# A nanobody against a bacterial putative pre-16S rRNA nuclease

The target is a putative pre-16S rRNA nuclease from bacteria.

Target sequence: MARLLGVDFGERRVGLALSDPTGTIARPLPTLKRRRGKRPPVAPVARLAEEHDVEEIVVGLPLTLEGEDSDWTREVRDFGEKLAERTGRPVAFQDERMTSVRAERAVRSLGLPKQKREEKERIDAAAAVLILQAYLDSRAT

Starting nanobody, numbered sequentially along the chain: QLQLVESGGGLVQAGGSMRLSCAASRNVRIYRIGWHRQAPGKQRELVAKIWGRRIDYADSVKGRFTISRDNTKNTVYLQMNSLKVEDTAVYYCAAYSDFSDELYWGQGTQVTVSS

The predicted pose of the binder on its target:
């Protein structure tokens, strides 16, 4: 039995999702906030992986539409490497181009007023679920 | 830059056993690591791979070969039992980094199984 942790690594927030013990269905976890200019929250995410006995971590990978790394993509890869080193667990990247994550964010963001912070956090949590669920579905094949 | 060095190859009689080692210059636990082999006149083929707790074997070696990892020595092993003449090949260690999208190969070690 193996739980997986899904991560949507954003500039201001880190969306999180957790699978069931069989690694089949993803569900959201509370979003972590990042402070501007502070180091990525490697330790808190690693602690969650330990608390839930996570066997594998999945991080969304925001490639350009052409399939290339941007500066942000490289920062996400660096974050994933630090997680792997800290937890001793494998980290996989889920290509976000082939998921509904970008479309989901775009549609929801267009309709959200600025004062709806809790709604933005819910959108980020949904993105983490979509990332993790896409990865889980690809493993079944 | 990840460096891989294989050792443990040589001559062995059919039915015998041999253990290959792949020593890495960095932490092996976070990379996808595998053994490949290339027999004369054939294409290089995957033999076994390990990533996290996931282990996969080629059908031709299942039940005879075992891949394992020693994280304290940064070394991956291939235990080869019940060797057959058709297992004769150059065996290569390979590692892939998801973090840099780079693939690394060792120099290879010869395994020769005589009848």
């Amino acid at each position: 039995m193996a739980r997986l942790l899904g991560v949507d690594f954003g500039e201001r927030r880190v969306g999180l999702a957790l699978s069931d013990p069989t690694g089949t269905i993803a569900r959201p976890l509370p979003t972590l906030k990042r402070r501007r200019g502070k180091r990525p929250p490697v330790a808190p995410v690693a602690r969650l992986a330990e608390e839930h006995d996570v066997e594998e971590i999945v991080v969304g990978l925001p490639l350009t539409l052409e399939g290339e790394d941007s500066d942000w993509t490289r920062e996400v890869r660096d974050f994933g490497e630090k997680l792997a080193e800290r937890t001793g667990r494998p980290v996989a990247f889920q290509d976000e181009r082939m998921t509904s994550v970008r479309a989901e964010r775009a549609v929801r963001s267009l309709g959200l007023p600025k004062q709806k912070r809790e709604e933005k956090e819910r959108i980020d949590a949904a993105a983490a679920v979509l990332i993790l669920q896409a990865y889980l579905d690809s493993r079944a094949t | 830059q990840l460096q891989l060095v294989e050792s443990g190859g040589g001559l062995v009689q059919a039915g015998g056993s041999m253990r290959l080692s792949c020593a890495a210059s960095r932490n092996v636990r976070i990379y996808r690591i595998g053994w490949h082999r290339q027999a004369p006149g054939k294409q290089r083929e995957l033999v076994a791979k390990i990533w996290g707790r996931r282990i996969d074997y080629a059908d031709s070696v299942k039940g005879r070969f075992t891949i394992s990892r020693d994280n304290t020595k940064n070394t991956v092993y291939l235990q080869m039992n019940s060797l057959k003449v058709e297992d004769t090949a150059v065996y290569y260690c390979a590692a892939y980094s998801d973090f840099s999208d780079e693939l690394y190969w060792g120099q290879g070690t010869q395994v020769t199984v005589s009848s």

All structures and changes in binding described here are computed predictions, not measurements.

## Contacts across the binding loops

Should we expect W51Q to leave binding to the target intact, or change it?

Prediction: Change it, much for the worse. W51, in the binder's CDR2 loop, rests against target E56, P90 and A92, and with glutamine no reliable binding arrangement emerges. Glutamine probably cannot replace the broad ring surface. The starting sequence remains the template, the best design so far, on which each candidate is built.

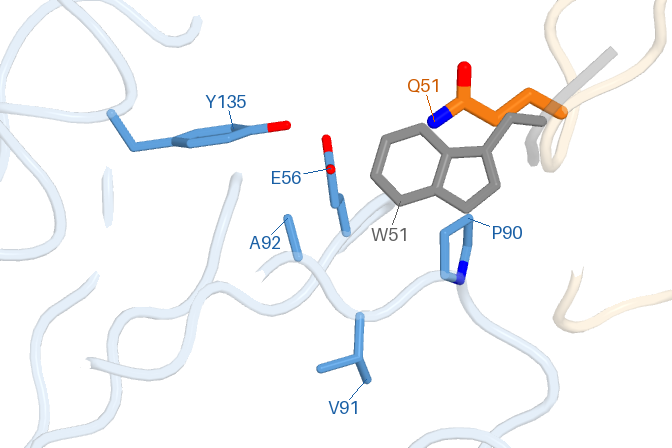
W51Q near target E56, P90 and A92, with the old side chain gray, the new one orange and target residues blue. The close-ups each come from a single predicted structure, whose polar contacts are dashed; the text goes by what most predictions agree on, which may be fewer bonds.

How would you rate R26Y as a modification to binding?

Prediction: Neutral, most likely. In CDR1, R26 forms a salt bridge with target E81, whereas tyrosine finds no lasting partner. That bridge seems to contribute little, and the template keeps R26.

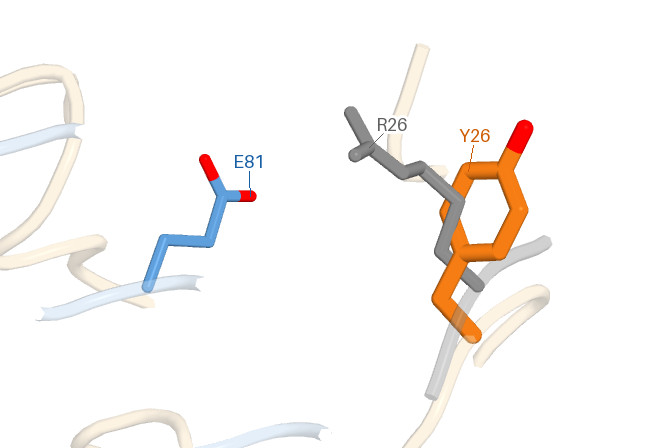
R26Y beside target E81.

How is the thermodynamic favourability of binding affected by R54S + F99V?

Prediction: It goes down sharply, and the candidate has no convincing placement. Removing CDR2's R54 might ease repulsion from target R139, but valine shrinks CDR3's F99, which nestles among target G80, E81, A84, V91 and F93. The missing ring is a plausible cause, though the two effects cannot be separated.

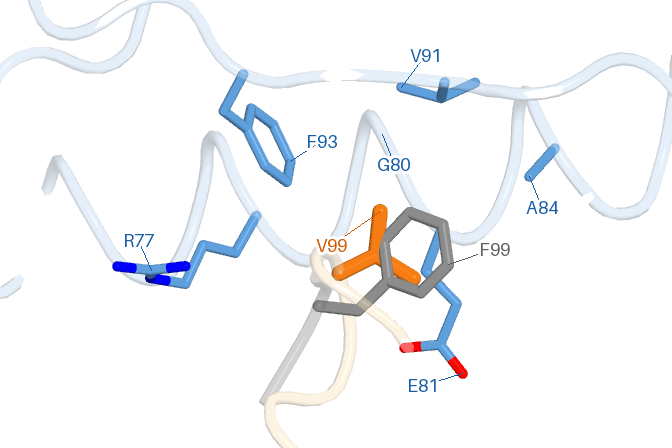
F99V among target G80, E81, A84, V91 and F93.

Would I30P + D56E leave binding intact, or change it?

Prediction: Change it, greatly for the worse, with no dependable fit. In the template, CDR1's I30 touches target A84, while CDR2's D56 has no regular contact. Proline may distort CDR1 by restricting its backbone, but this pair does not isolate that effect.

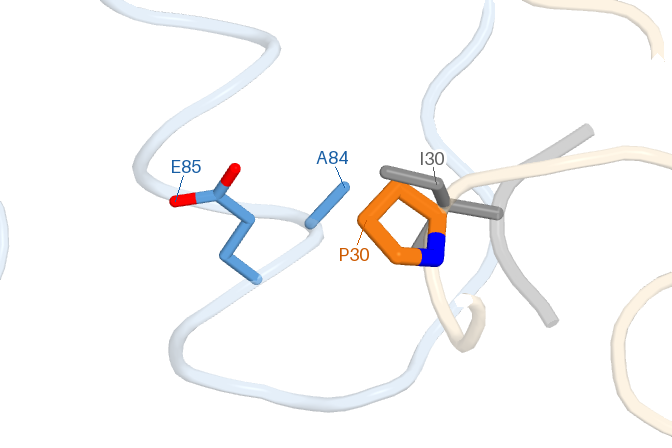
I30P near target A84 and E85.

## CDR2 and the target's helix–strand patch

How does G52V rate as a modification to binding?

Prediction: Beneficial, most likely. Binder G52 only grazes target P90, whereas valine lies against target E55, E56 and P90. Binder W51 also gains hydrogen bonds to target E56 and Y135, although binder R29 loses contact with target G88. Valine appears to fill spare room and settle its neighbour, and G52V enters the template.

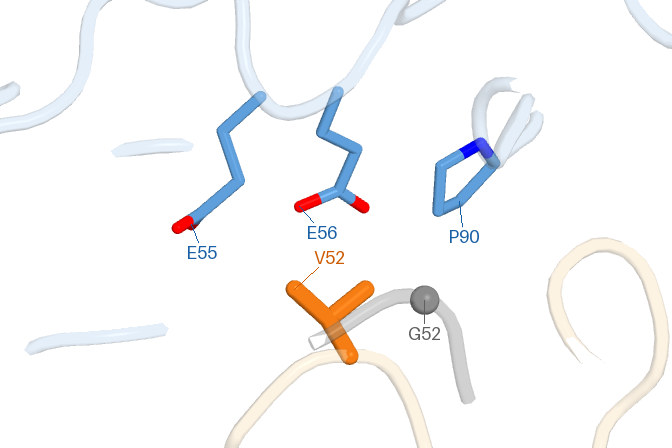
G52V beside target E55, E56 and P90.

What does F99N do to the favourability of binding?

Prediction: It falls steeply. The binder's F99 ring spans target helix residues G80, E81 and A84 and strand residues V91 and F93; with asparagine, no credible complex emerges. A small polar amide is probably a poor match for this largely nonpolar patch.

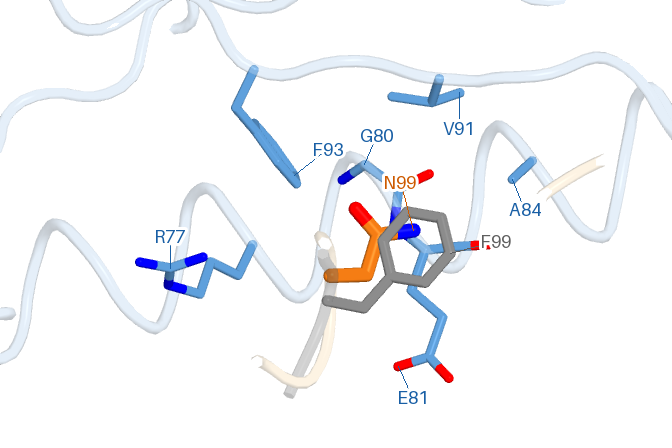
F99N laid onto the template's pose, near target A84, V91 and F93.

Should we expect V52H to preserve binding, or alter it?

Prediction: Alter it, for the worse. Histidine keeps only target P90 among valine's partners. Binder W51 loses its hydrogen bonds to target E56 and Y135, and binder R54 leaves target R139, though binder R26 regains its bridge to target E81. The larger, more polar ring seems to fit less snugly, so valine stays.

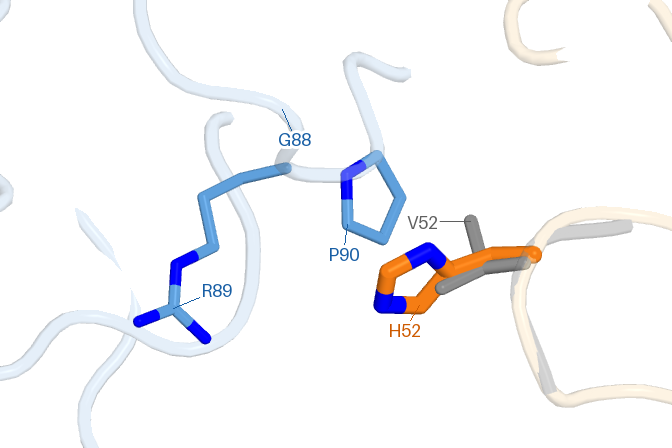
V52H near target G88, R89 and P90, with the old binder laid onto the new pose.

How would you rate the effect of F99A on binding?

Prediction: Very harmful, most likely. Alanine leaves a methyl group where the binder's ring reaches from target A84 to F93, and the candidate cannot be placed reliably. Since alanine is nonpolar too, size and shape probably matter here as well as hydrophobicity.

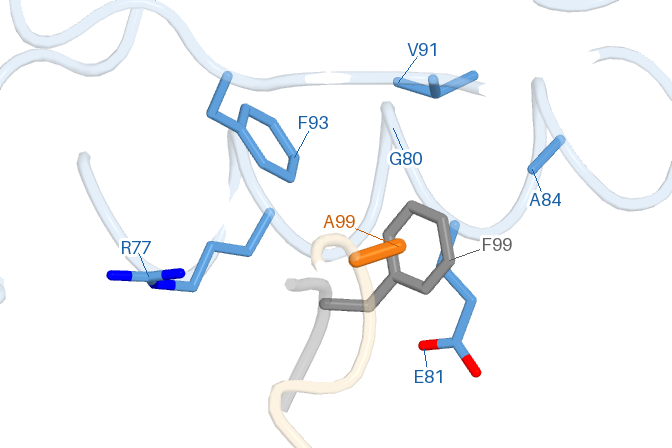
F99A among target G80, A84, V91 and F93.

How does the favourability of binding respond to V52P + R54E?

Prediction: It drops a long way, leaving no trustworthy bound arrangement. The template's V52 meets target E55, E56 and P90, and its R54 leans on target R139. Proline could bend CDR2 unfavourably, while glutamate could be repelled by the target's acidic pair; either or both may be responsible.

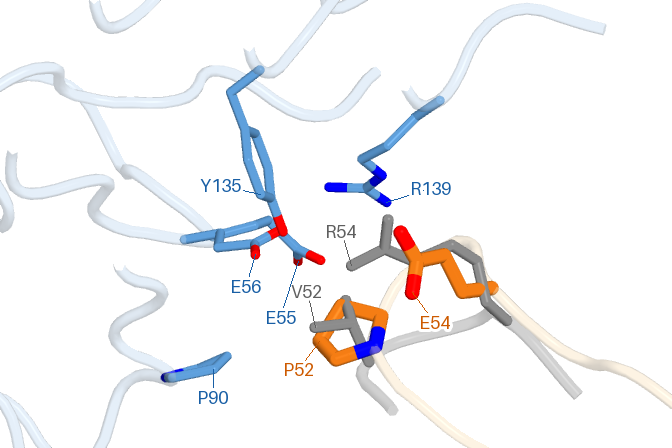
V52P + R54E near target E55, E56, P90, Y135 and R139.

## Around the arginines of CDR1 and CDR2

Will R26Y + R53S leave binding as it is, or change it?

Prediction: Change it, for the worse. In this template, binder R26 forms a salt bridge with target E85 and binder R53 with target E55; neither replacement holds a contact. The earlier neutral result for R26Y points toward R53S, but that result comes from a template where R26 has a different partner.

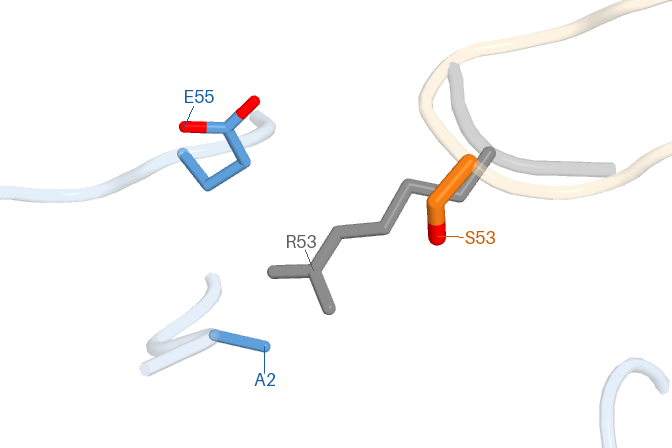
R53S with target A2 and E55.

How does V52L + F99A rate as a modification?

Prediction: Very harmful, most likely, with no well-defined complex. Leucine enlarges the binder side chain facing target E55, E56 and P90, while alanine removes the ring from the helix–strand patch. F99A alone already brings a large predicted loss, so we learn little about leucine.

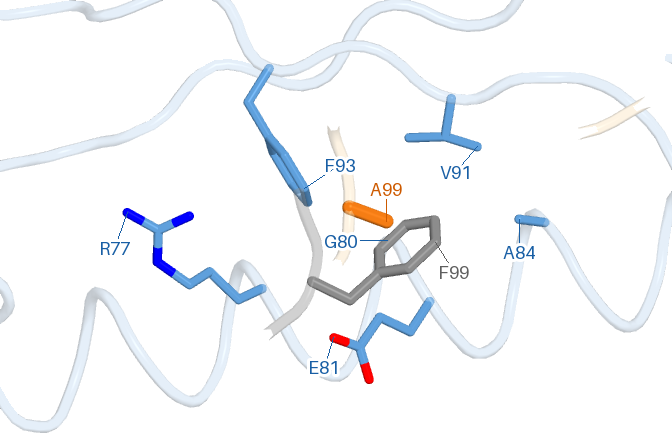
F99A near target E81, A84, V91 and F93.

How is the favourability of binding affected by R29W?

Prediction: It goes down greatly. CDR1's R29 lies against target P90 in the template, and the tryptophan candidate finds no convincing seat. A rigid, bulky ring may not fit where a flexible arginine does.

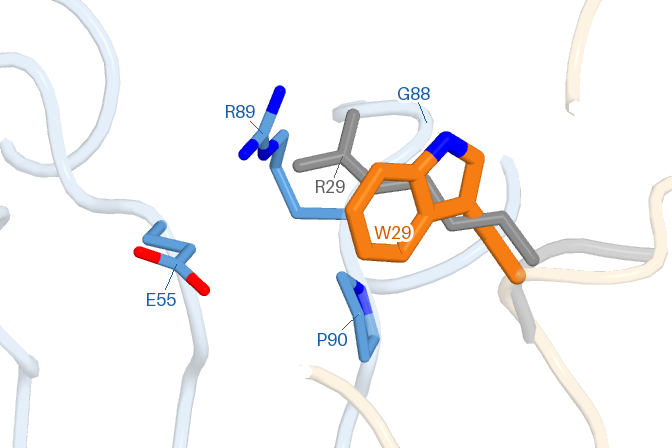
R29W near target E55, G88, R89 and P90.

Should we expect R29T to leave binding intact, or change it?

Prediction: Change it, for the worse. Threonine trades binder R29's contact with target P90 for a hydrogen bond to the backbone of target G88. The new bond apparently does not make up for arginine's reach or charge, and the template keeps R29.

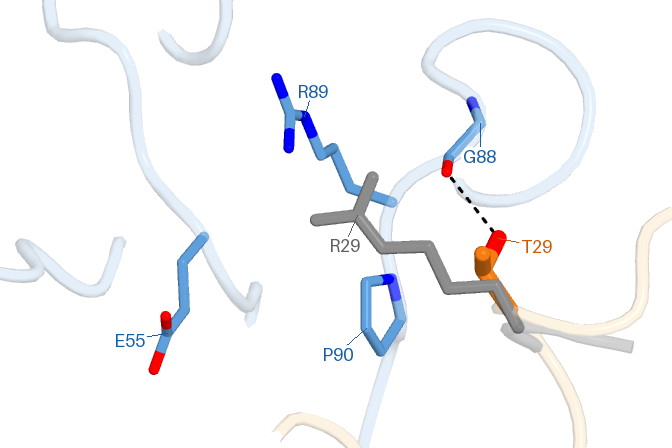
R29T beside target G88, R89 and P90.

## CDR3 alongside CDR2

How would you rate D56E + D98Q as a modification to binding?

Prediction: Beneficial, most likely. Binder position 56 has no persistent partner before or after. In CDR3, Q98 retains aspartate's backbone hydrogen bond to target R77 and its contact with target F93, and adds a hydrogen bond to the backbone of target V91. Glutamine's amide can donate such a bond, which may explain the gain, although neither substitution is tested alone. Both join the template.

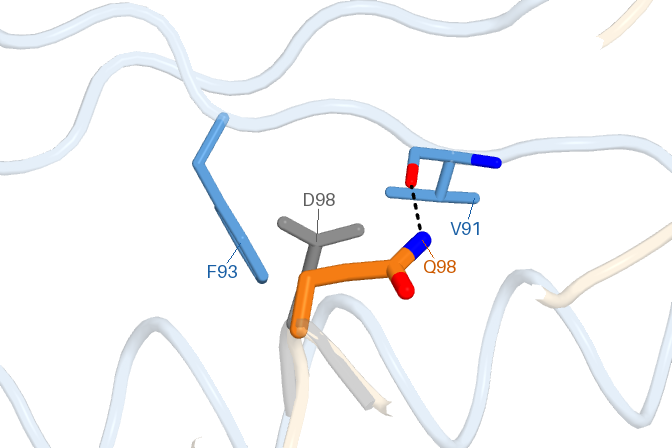
D98Q beside target V91 and F93.

What happens to the thermodynamic favourability of binding with D101Q?

Prediction: It goes up. CDR3's D101 makes no sustained contact, whereas glutamine hydrogen-bonds to target D69 and R77 and rests against that arginine. A longer, neutral amide plausibly suits a site with both acidic and basic partners. D101Q is carried forward.

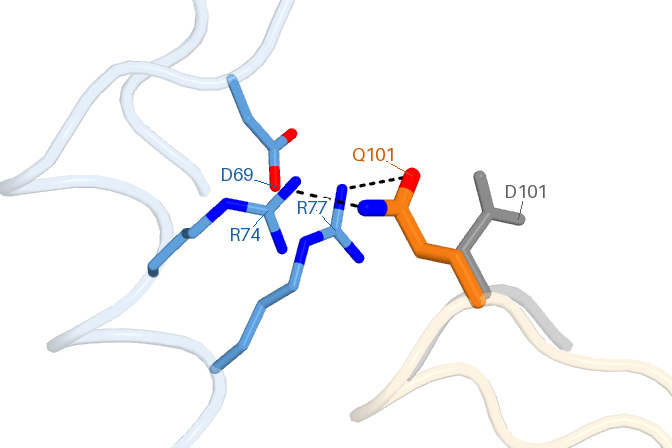
D101Q near target D69, R74 and R77.

Would W51I + F99H preserve binding, or change it?

Prediction: Change it, much for the worse, with no reliable placement. The template's W51 hydrogen-bonds to target E56 and covers target P90, V91 and A92, while its F99 occupies the helix–strand patch. Isoleucine's side chain cannot make that bond, and histidine is smaller and more polar than phenylalanine, so either could contribute.

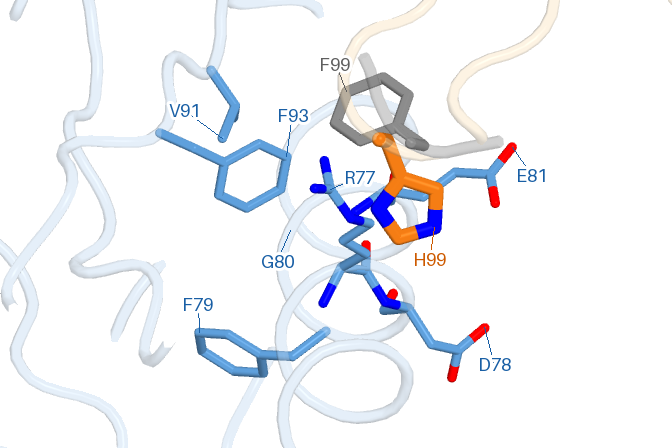
F99H laid onto the template's pose, near target G80, E81, V91 and F93.

## The whole interface

The best candidate carries G52V + D56E + D98Q + D101Q. It is predicted to bind far better than the starting nanobody, with moderate confidence in the modelled interface.

Final sequence: QLQLVESGGGLVQAGGSMRLSCAASRNVRIYRIGWHRQAPGKQRELVAKIWVRRIEYADSVKGRFTISRDNTKNTVYLQMNSLKVEDTAVYYCAAYSQFSQELYWGQGTQVTVSS

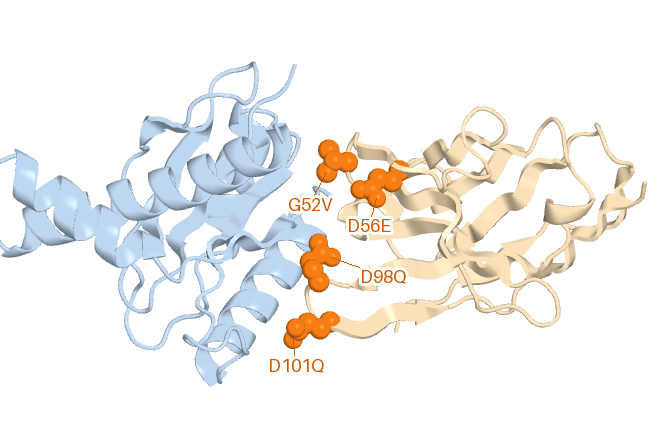
The final complex, with the target pale blue, the binder pale orange and side chains that differ from the start as orange spheres.

The predictions favour two large aromatic anchors on the binder: W51 over target P90 to A92, and F99 between the target's A84 helix and F93 strand. Beside W51, they favour a compact nonpolar valine at position 52. In CDR3, they favour glutamine at 101 to reach target D69 and R77 and, less certainly, at 98 to reach the backbone of target V91.

They also support keeping binder R29 and, on evidence from paired substitutions only, I30 against target A84, and R53 and R54, which form salt bridges with target E55 and E56 in the final model. Binder position 26 appears more tolerant. The predictions weigh against shrinking either aromatic anchor, putting histidine at 52, or replacing R29 with tryptophan or threonine, and they suggest caution with proline at 30 or 52.